Q: The target is the phycobilisome degradation protein NblA from Oscillatoriales.

Target sequence: MEIQGDRLSTEQLVERILLSGEVSRIDREQLKLALLNDSITEKELVLIEQVLDRVRKGLLNIVDKNSI

Starting antibody Fv: VH: EVQLLESGGGLVQPGGSLRLSCAASGFTFEDYNMSWVRQAPGKGLEWVSAIIPFLDKPYYADSVKGRFTISRDNSKNTLYLQMNSLRAEDTAVYYCARGRDPYDYELGLWGRGTLVTVSS VL: QSVLTQPPSVSAAPGQKVTISCSGSSSNFGGRDVSWYQQLPGTAPKLLIYDNNKRPSGIPDRFSGSKSGTSATLGITGLQTGDEADYYCGTYLNIRKPYVFGGGTKLTVL

Predicted complex (target, then binder):
Amino acid sequence: MEIQGDRLSTEQLVERILLSGEVSRIDREQLKLALLNDSITEKELVLIEQVLDRVRKGLLNIVDKNSI
Amino acid sequence: EVQLLESGGGLVQPGGSLRLSCAASGFTFEDYNMSWVRQAPGKGLEWVSAIIPFLDKPYYADSVKGRFTISRDNSKNTLYLQMNSLRAEDTAVYYCARGRDPYDYELGLWGRGTLVTVSS
Amino acid sequence: QSVLTQPPSVSAAPGQKVTISCSGSSSNFGGRDVSWYQQLPGTAPKLLIYDNNKRPSGIPDRFSGSKSGTSATLGITGLQTGDEADYYCGTYLNIRKPYVFGGGTKLTVL
């Protein structure tokens, strides 16, 4: 079990990303962890899809690129 | 020149294994969605597997999940498909394909393909 | 059955226009962008149309695309014998199954 208390809910994480227009390396790790959770809901998947759609369309500023 | 070149196809028996390679050149390999797409003789295109670099997460079609493993080596600009427990229905030309732009899923660049034949 | 449905074949004479349809459901295709791929005999597929109606560099403007709701169309005008190929639509579906193709359409130029 991972240490808790520092992780945003998937809903809070996506809301912050969409409002700020920025997605960080830490945000991407948290999205990845949410996707690895066997208990992820369809609502959560839809929210993550919104982020992915904006990334594909160049509508989010990706900070701390995952290259390197 | 931007290129993808598959290798590693061949004839194997059912239950056997093969490892496909896709050598990439001419672009920043690690930023692109990379896919394997297969086409059985006389049939249509079937998406098999992808790595999505935004999430650094592999994805698999249900038909290959648990048997195939996609991976990449960014230092060698190479995508791999490890195929285990091969079945006759896995017989196909396997294409390596890259997203059109970084993080894009539309398959803008394709290799020539490599033939995998699974037969007794 | 493919998530995206295409007619298995279409045909037209040289110089004519043809359209190729691609349809899905509101849940799997509604609100999503379509791409189109051309596969000439004995060759790898090539991206022909992306984002519903945009052409990559090098694709002539006689190839066009559109999408409305759950139905997409590839249009080809001024048909040439070199257009004889298989044509596939494709779309990003979801994070669990990122990409899907239609069943393909064989175009014959008579």

A: Every structure and binding outcome here is predicted from a model of the interface, and none is measured.

Q: Numbering each chain sequentially, the first trial makes heavy-chain D104P in CDR-H3 and light-chain R96Q in CDR-L3. What happens?

A: Predicted binding is about the same, so the starting design stays. Heavy-chain position 104 only grazes target R56 as either residue. Light-chain Q96 gives up the arginine's salt bridge to target E42 and its packing on L45, while light-chain Y92 gains a hydrogen bond to target R56. The salt bridge may be worth little, or its loss may be offset.

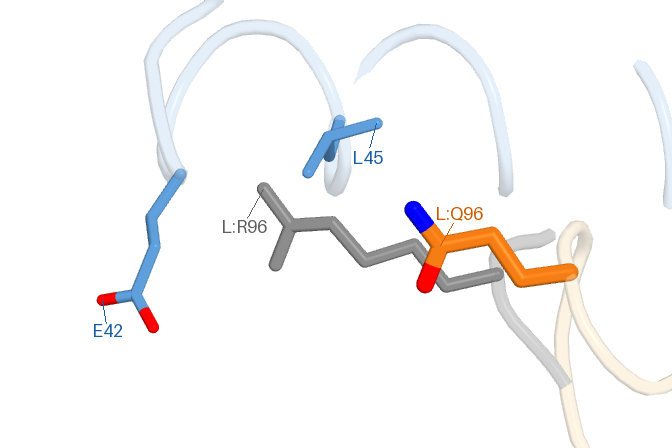
Light-chain R96Q beside target E42 and L45, with the old side chain gray, the new one orange and target residues blue. Here and below, any dashes link polar atoms that lie close in one sampled model; the discussion ignores those that don't recur across predictions.

Q: What about heavy-chain K57L in CDR-H2, together with heavy-chain D104S?

A: The pair is predicted to improve binding and becomes the best design so far. Heavy-chain K57 packed only on target L35, whereas leucine reaches K32, L35 and L36. Heavy-chain S104 has no steady contact, and the backbone of heavy-chain P53 gains a hydrogen bond to target R28. Leucine plausibly suits this greasy patch better than a lysine near another lysine, though the two replacements cannot be credited separately.

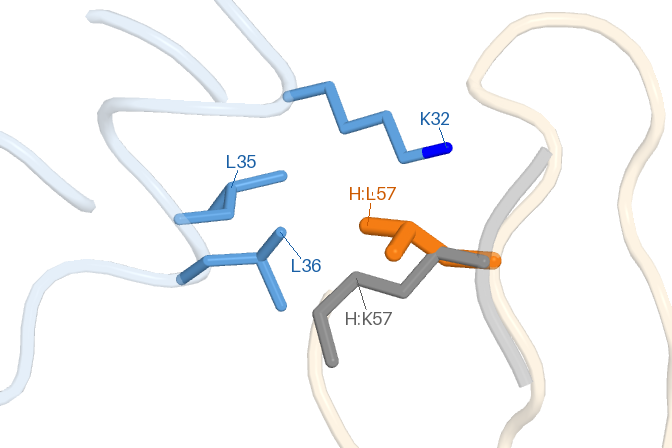
Heavy-chain K57L with target K32, L35 and L36.

Q: How do heavy-chain F54E in CDR-H2 and Y105W in CDR-H3 fare?

A: This is expected to be a weaker binder and is set aside. Heavy-chain F54 lay against target V23, R28, L52, V55 and I62, a largely hydrophobic surface. Glutamate keeps L52 and V55 and forms a salt bridge with R56, but loses the rest, and the antibody shifts on the target. Heavy-chain W105 also loses the tyrosine's packing on target R56. A charge probably fits the hydrophobic surface poorly, though either replacement could contribute.

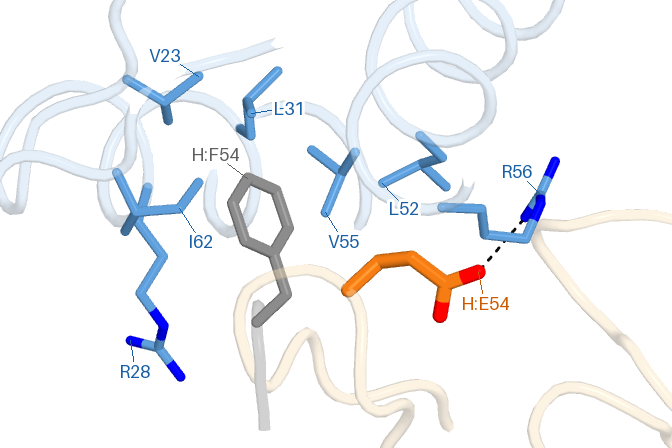
Heavy-chain F54E with target V23, R28, L52, V55, R56 and I62.

Q: And light-chain I95V, in CDR-L3?

A: No real change in binding is predicted, and isoleucine stays. The smaller valine still packs on target L35 and L52, trading I48 for packing and a backbone hydrogen bond at E49. Either branched hydrophobic residue seems to serve.

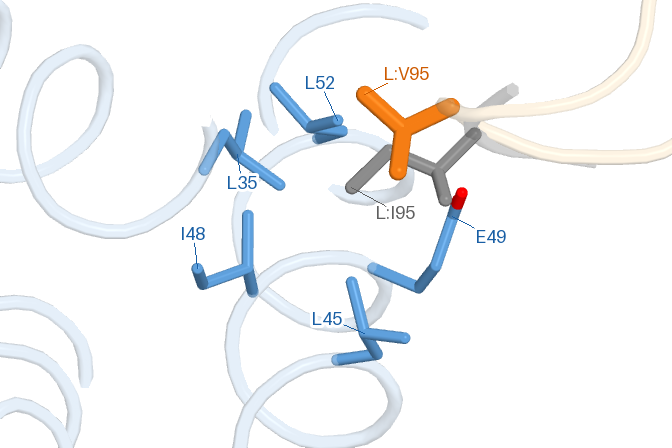
Light-chain I95V with target L35, I48, E49 and L52.

Q: What does heavy-chain D31Q do in CDR-H1?

A: It leaves predicted binding about level and is not kept. The aspartate only brushed target K65, and glutamine finds no lasting partner, so this position appears peripheral.

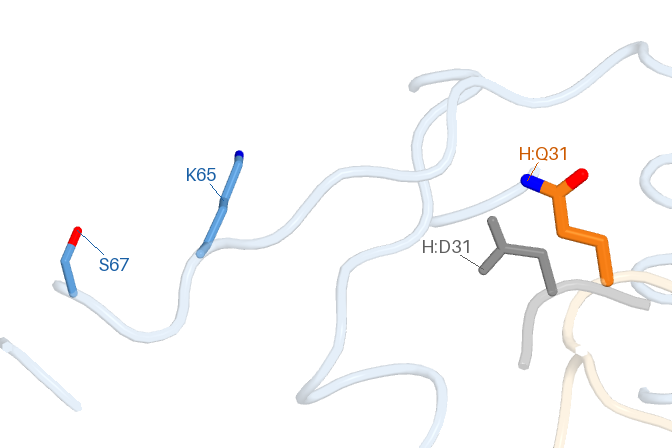
Heavy-chain D31Q with target K65 and S67.

Q: Next is heavy-chain P53I, in CDR-H2.

A: This brings a large predicted gain and becomes the best design so far. Position 53 makes the same backbone hydrogen bond to target R28 as before. Its neighbors change: heavy-chain F54 adds target V51, and heavy-chain L55 trades target L52 for K32. Removing proline's backbone constraint may let the loop settle better, but the contacts alone do not explain so large an effect.

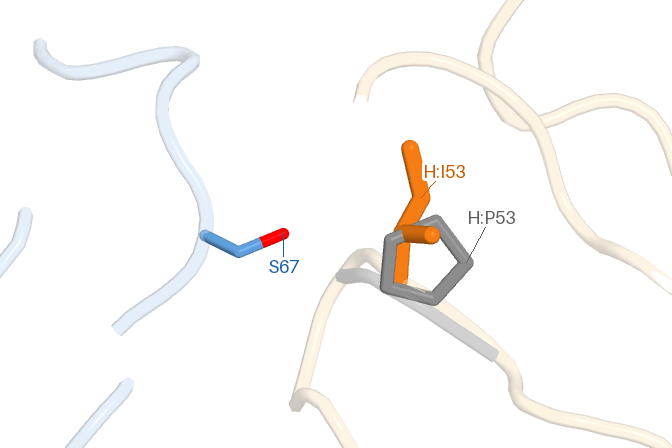
Heavy-chain P53I with target S67.

Q: What comes of light-chain R96K?

A: Binding is predicted to be much the same, so arginine remains. It packed on target L45, which lysine hardly reaches, suggesting that this contact contributes little.

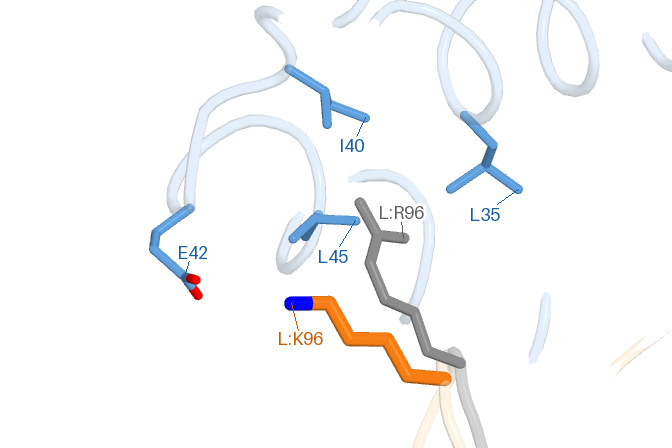
Light-chain R96K with target L35, I40, E42 and L45.

Q: How about heavy-chain Y59N in CDR-H2 with light-chain Y92H in CDR-L3?

A: The predicted result is a tie, and neither is kept. Heavy-chain position 59 has no steady contact before or after. Light-chain Y92 packed on and hydrogen-bonded to both target E49 and R56, while histidine holds only E49. In CDR-H2, heavy-chain D56 gains a salt bridge to target K32 as F54 loses target L31 and V51, so gains and losses may cancel.

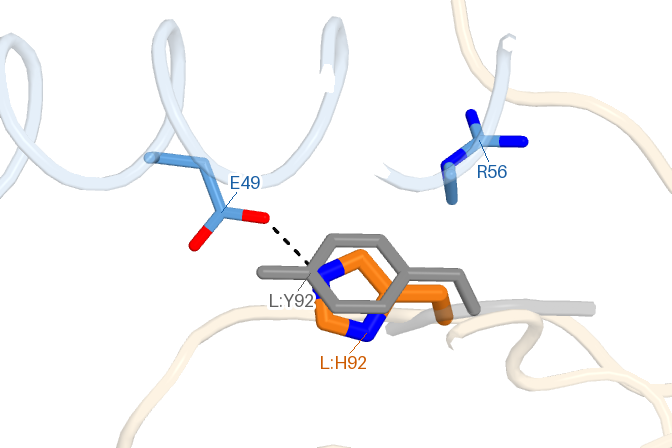
Light-chain Y92H with target E49 and R56.

Q: What if the replacement is light-chain R96Y?

A: Predicted binding hardly moves, and the design stays as it is. Tyrosine packs on target L45 just as arginine did, so a positive charge seems unnecessary here.

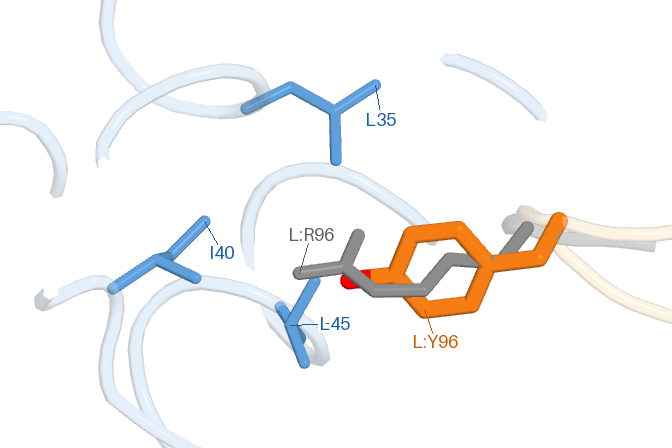
Light-chain R96Y with target L35, I40 and L45.

Q: And light-chain Y92I?

A: It is expected to bind about equally well and is not carried forward. Isoleucine cannot make the tyrosine's side-chain hydrogen bonds and keeps only the packing on target R56. Light-chain R32 picks up a salt bridge to target E49, perhaps compensating, although it also comes near the like-charged target R56.

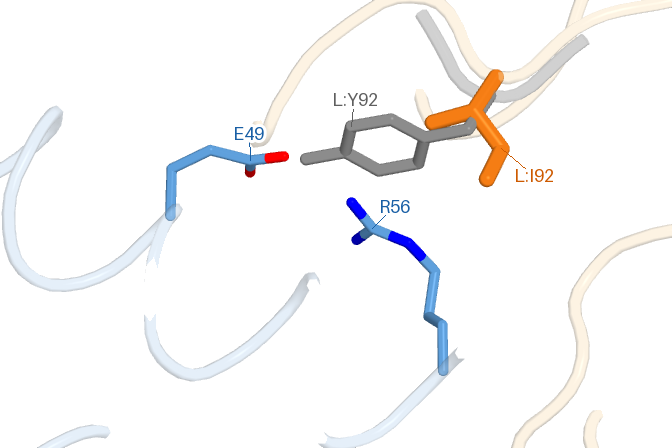
Light-chain Y92I with target E49 and R56.

Q: What follows from heavy-chain L57P and Y59F?

A: A large predicted loss, so both are dropped. Proline loses the leucine's packing on target K32 and L36, while position 59 still has no steady contact. Heavy-chain F54 also loses its backbone hydrogen bond to target R28 and its packing on V51. Proline is the likelier cause, since it could both strip away contact and distort the loop, but this trial does not isolate it.

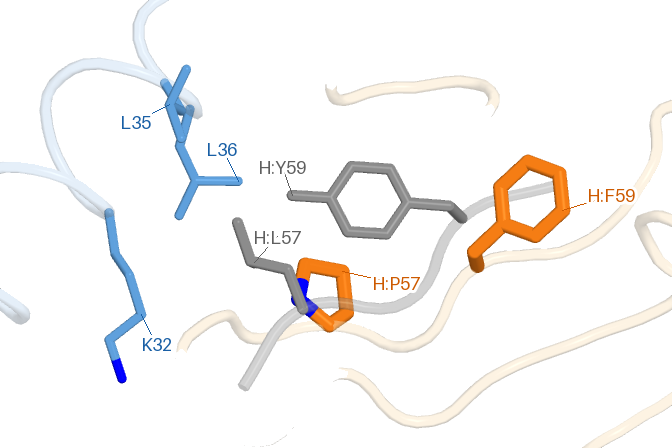
Heavy-chain L57P and Y59F with target K32, L35 and L36.

Q: How does heavy-chain F54V do alongside light-chain R96W?

A: Predicted binding holds roughly steady, and neither is adopted. Heavy-chain V54 keeps target R28, L52 and V55 but loses V23, L31, V51, I62 and the backbone hydrogen bond to R28. Light-chain W96 adds target L35 to L45. Either a smaller hydrophobic residue suffices at position 54, or the tryptophan makes up the difference.

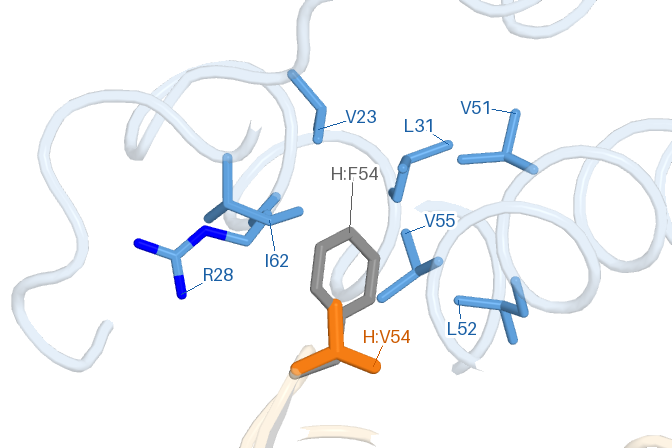
Heavy-chain F54V with target V23, R28, L31, V51, L52, V55 and I62.

Q: What about heavy-chain L55Q and L57Q, both in CDR-H2?

A: They are predicted to impair binding, so both leucines stay. Heavy-chain L55 packed on target R28, K32 and L35, whereas glutamine only skims K32, L35 and L52. Heavy-chain Q57 still packs on target K32 and L36. That points toward position 55, though a polar amide could be a poor match for the target's leucines at either site.

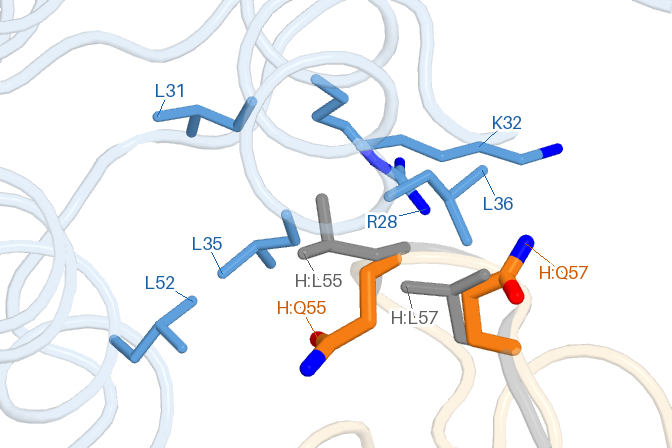
Heavy-chain L55Q and L57Q with target R28, K32, L35, L36 and L52.

Q: Now heavy-chain Y105D with light-chain Y92E?

A: No appreciable change is predicted, and both tyrosines remain. Each acidic residue packs on target R56 and forms a salt bridge with it. However, light-chain E92 loses the tyrosine's hold on target E49 and sits near the like-charged D53. Repulsion and the cost of shedding water may cancel what the salt bridges offer.

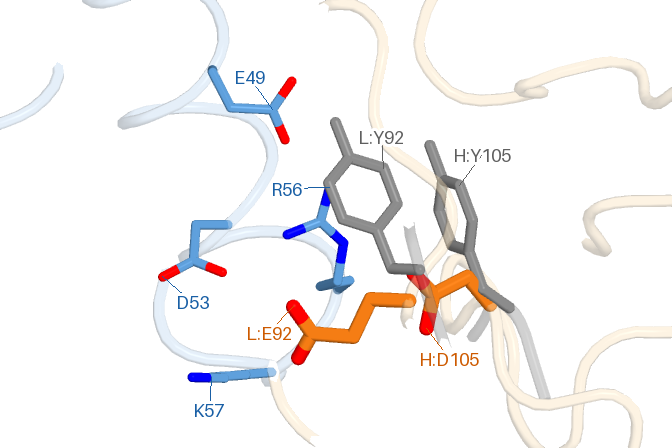
Light-chain Y92E and heavy-chain Y105D with target E49, D53 and R56.

Q: What does heavy-chain F54N do alone?

A: It is expected to be a much weaker binder and is discarded. Asparagine makes only glancing contact with target R28, V55 and I62, giving up the ring's broad packing, and the backbone hydrogen bonds from heavy-chain positions 53 and 54 to target R28 vanish. With valine tolerated and glutamate unfavorable in their paired trials, hydrophobic character seems to matter more here than the ring itself.

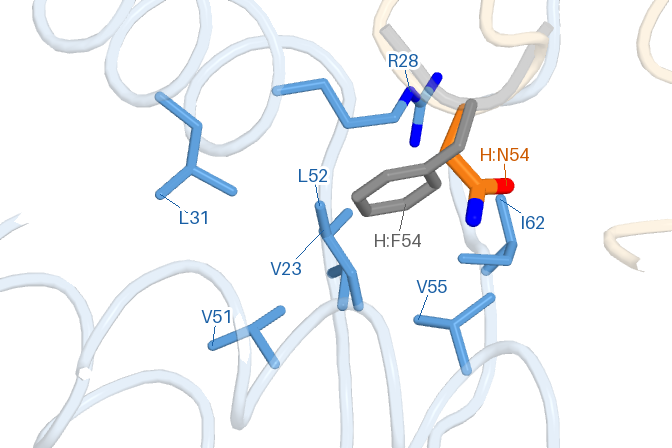
Heavy-chain F54N with target V23, R28, L31, V51, L52, V55 and I62.

Q: And heavy-chain L55V with Y105A?

A: This pair is expected to be a stronger binder and becomes the best design so far. Heavy-chain V55 keeps target K32 and L35 but lets go of R28, while heavy-chain A105 retains only a trace of the tyrosine's contact with target R56. Heavy-chain L57 adds target L35, and light-chain I95 trades packing on target L45 and I48 for a backbone hydrogen bond to E49. Smaller side chains may let the loops seat better, but the contacts offer no clear explanation, and neither replacement can take sole credit.

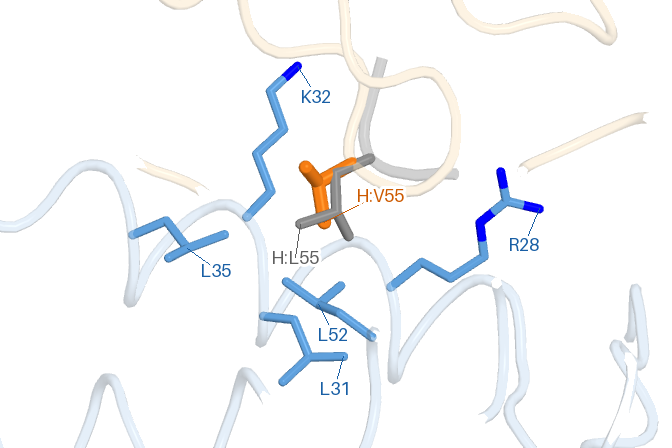
Heavy-chain L55V with target R28, L31, K32, L35 and L52.

Q: What happens with heavy-chain V55Q and D56W in CDR-H2?

A: The result is a predicted loss, and neither is kept. Heavy-chain Q55 holds target L35 but loses K32. Heavy-chain D56 only grazed target K32, while tryptophan packs on R25 and R28, and light-chain R96 loses target L45. Both trials with glutamine at position 55 lower predicted binding, suggesting a hydrophobic preference, although each includes another replacement.

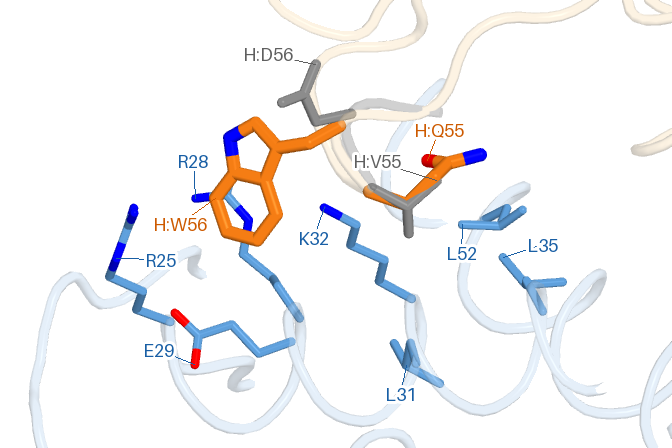
Heavy-chain V55Q and D56W with target R25, R28, K32 and L35.

Q: Which design is best overall?

A: The one carrying heavy-chain P53I, L55V, K57L, D104S and Y105A, with the light chain unchanged. It is predicted to bind far better than the starting design, and its modeled interface is confident.

Final sequence: VH: EVQLLESGGGLVQPGGSLRLSCAASGFTFEDYNMSWVRQAPGKGLEWVSAIIIFVDLPYYADSVKGRFTISRDNSKNTLYLQMNSLRAEDTAVYYCARGRDPYSAELGLWGRGTLVTVSS VL: QSVLTQPPSVSAAPGQKVTISCSGSSSNFGGRDVSWYQQLPGTAPKLLIYDNNKRPSGIPDRFSGSKSGTSATLGITGLQTGDEADYYCGTYLNIRKPYVFGGGTKLTVL

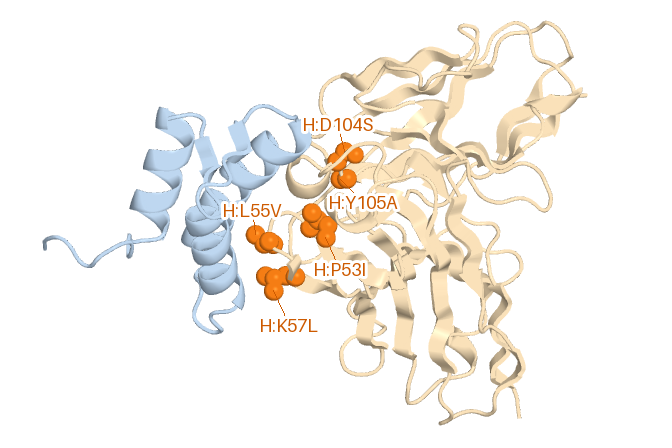
The whole final complex, with the target pale blue, the binder pale orange and side chains that differ from the start as orange spheres.

Q: What does this target want from a binder?

A: The predictions favor a hydrophobic CDR-H2 laid against the target's helices. Heavy-chain F54 is central, covering target V23, R28, L31, V51, L52, V55 and I62, with a backbone hydrogen bond to R28. Beside it, they favor isoleucine over proline at heavy-chain position 53, and aliphatic residues at 55 and 57 to cover target K32, L35 and L36. Heavy-chain Y103 adds packing on target V55 and I62, though no trial replaces it.

Light-chain position 95 suits isoleucine or valine against target L35 and L52. Light-chain Y92, at target E49 and R56, and light-chain R96, at target L45, tolerate varied chemistry, and heavy-chain positions 104 and 105 can be small.

The predictions argue against polar or charged residues at heavy-chain position 54 and, less firmly because those trials are paired, against glutamine at 55 and proline at 57. Added salt bridges to target R56 bring no predicted gain, so covering the hydrophobic surface comes first.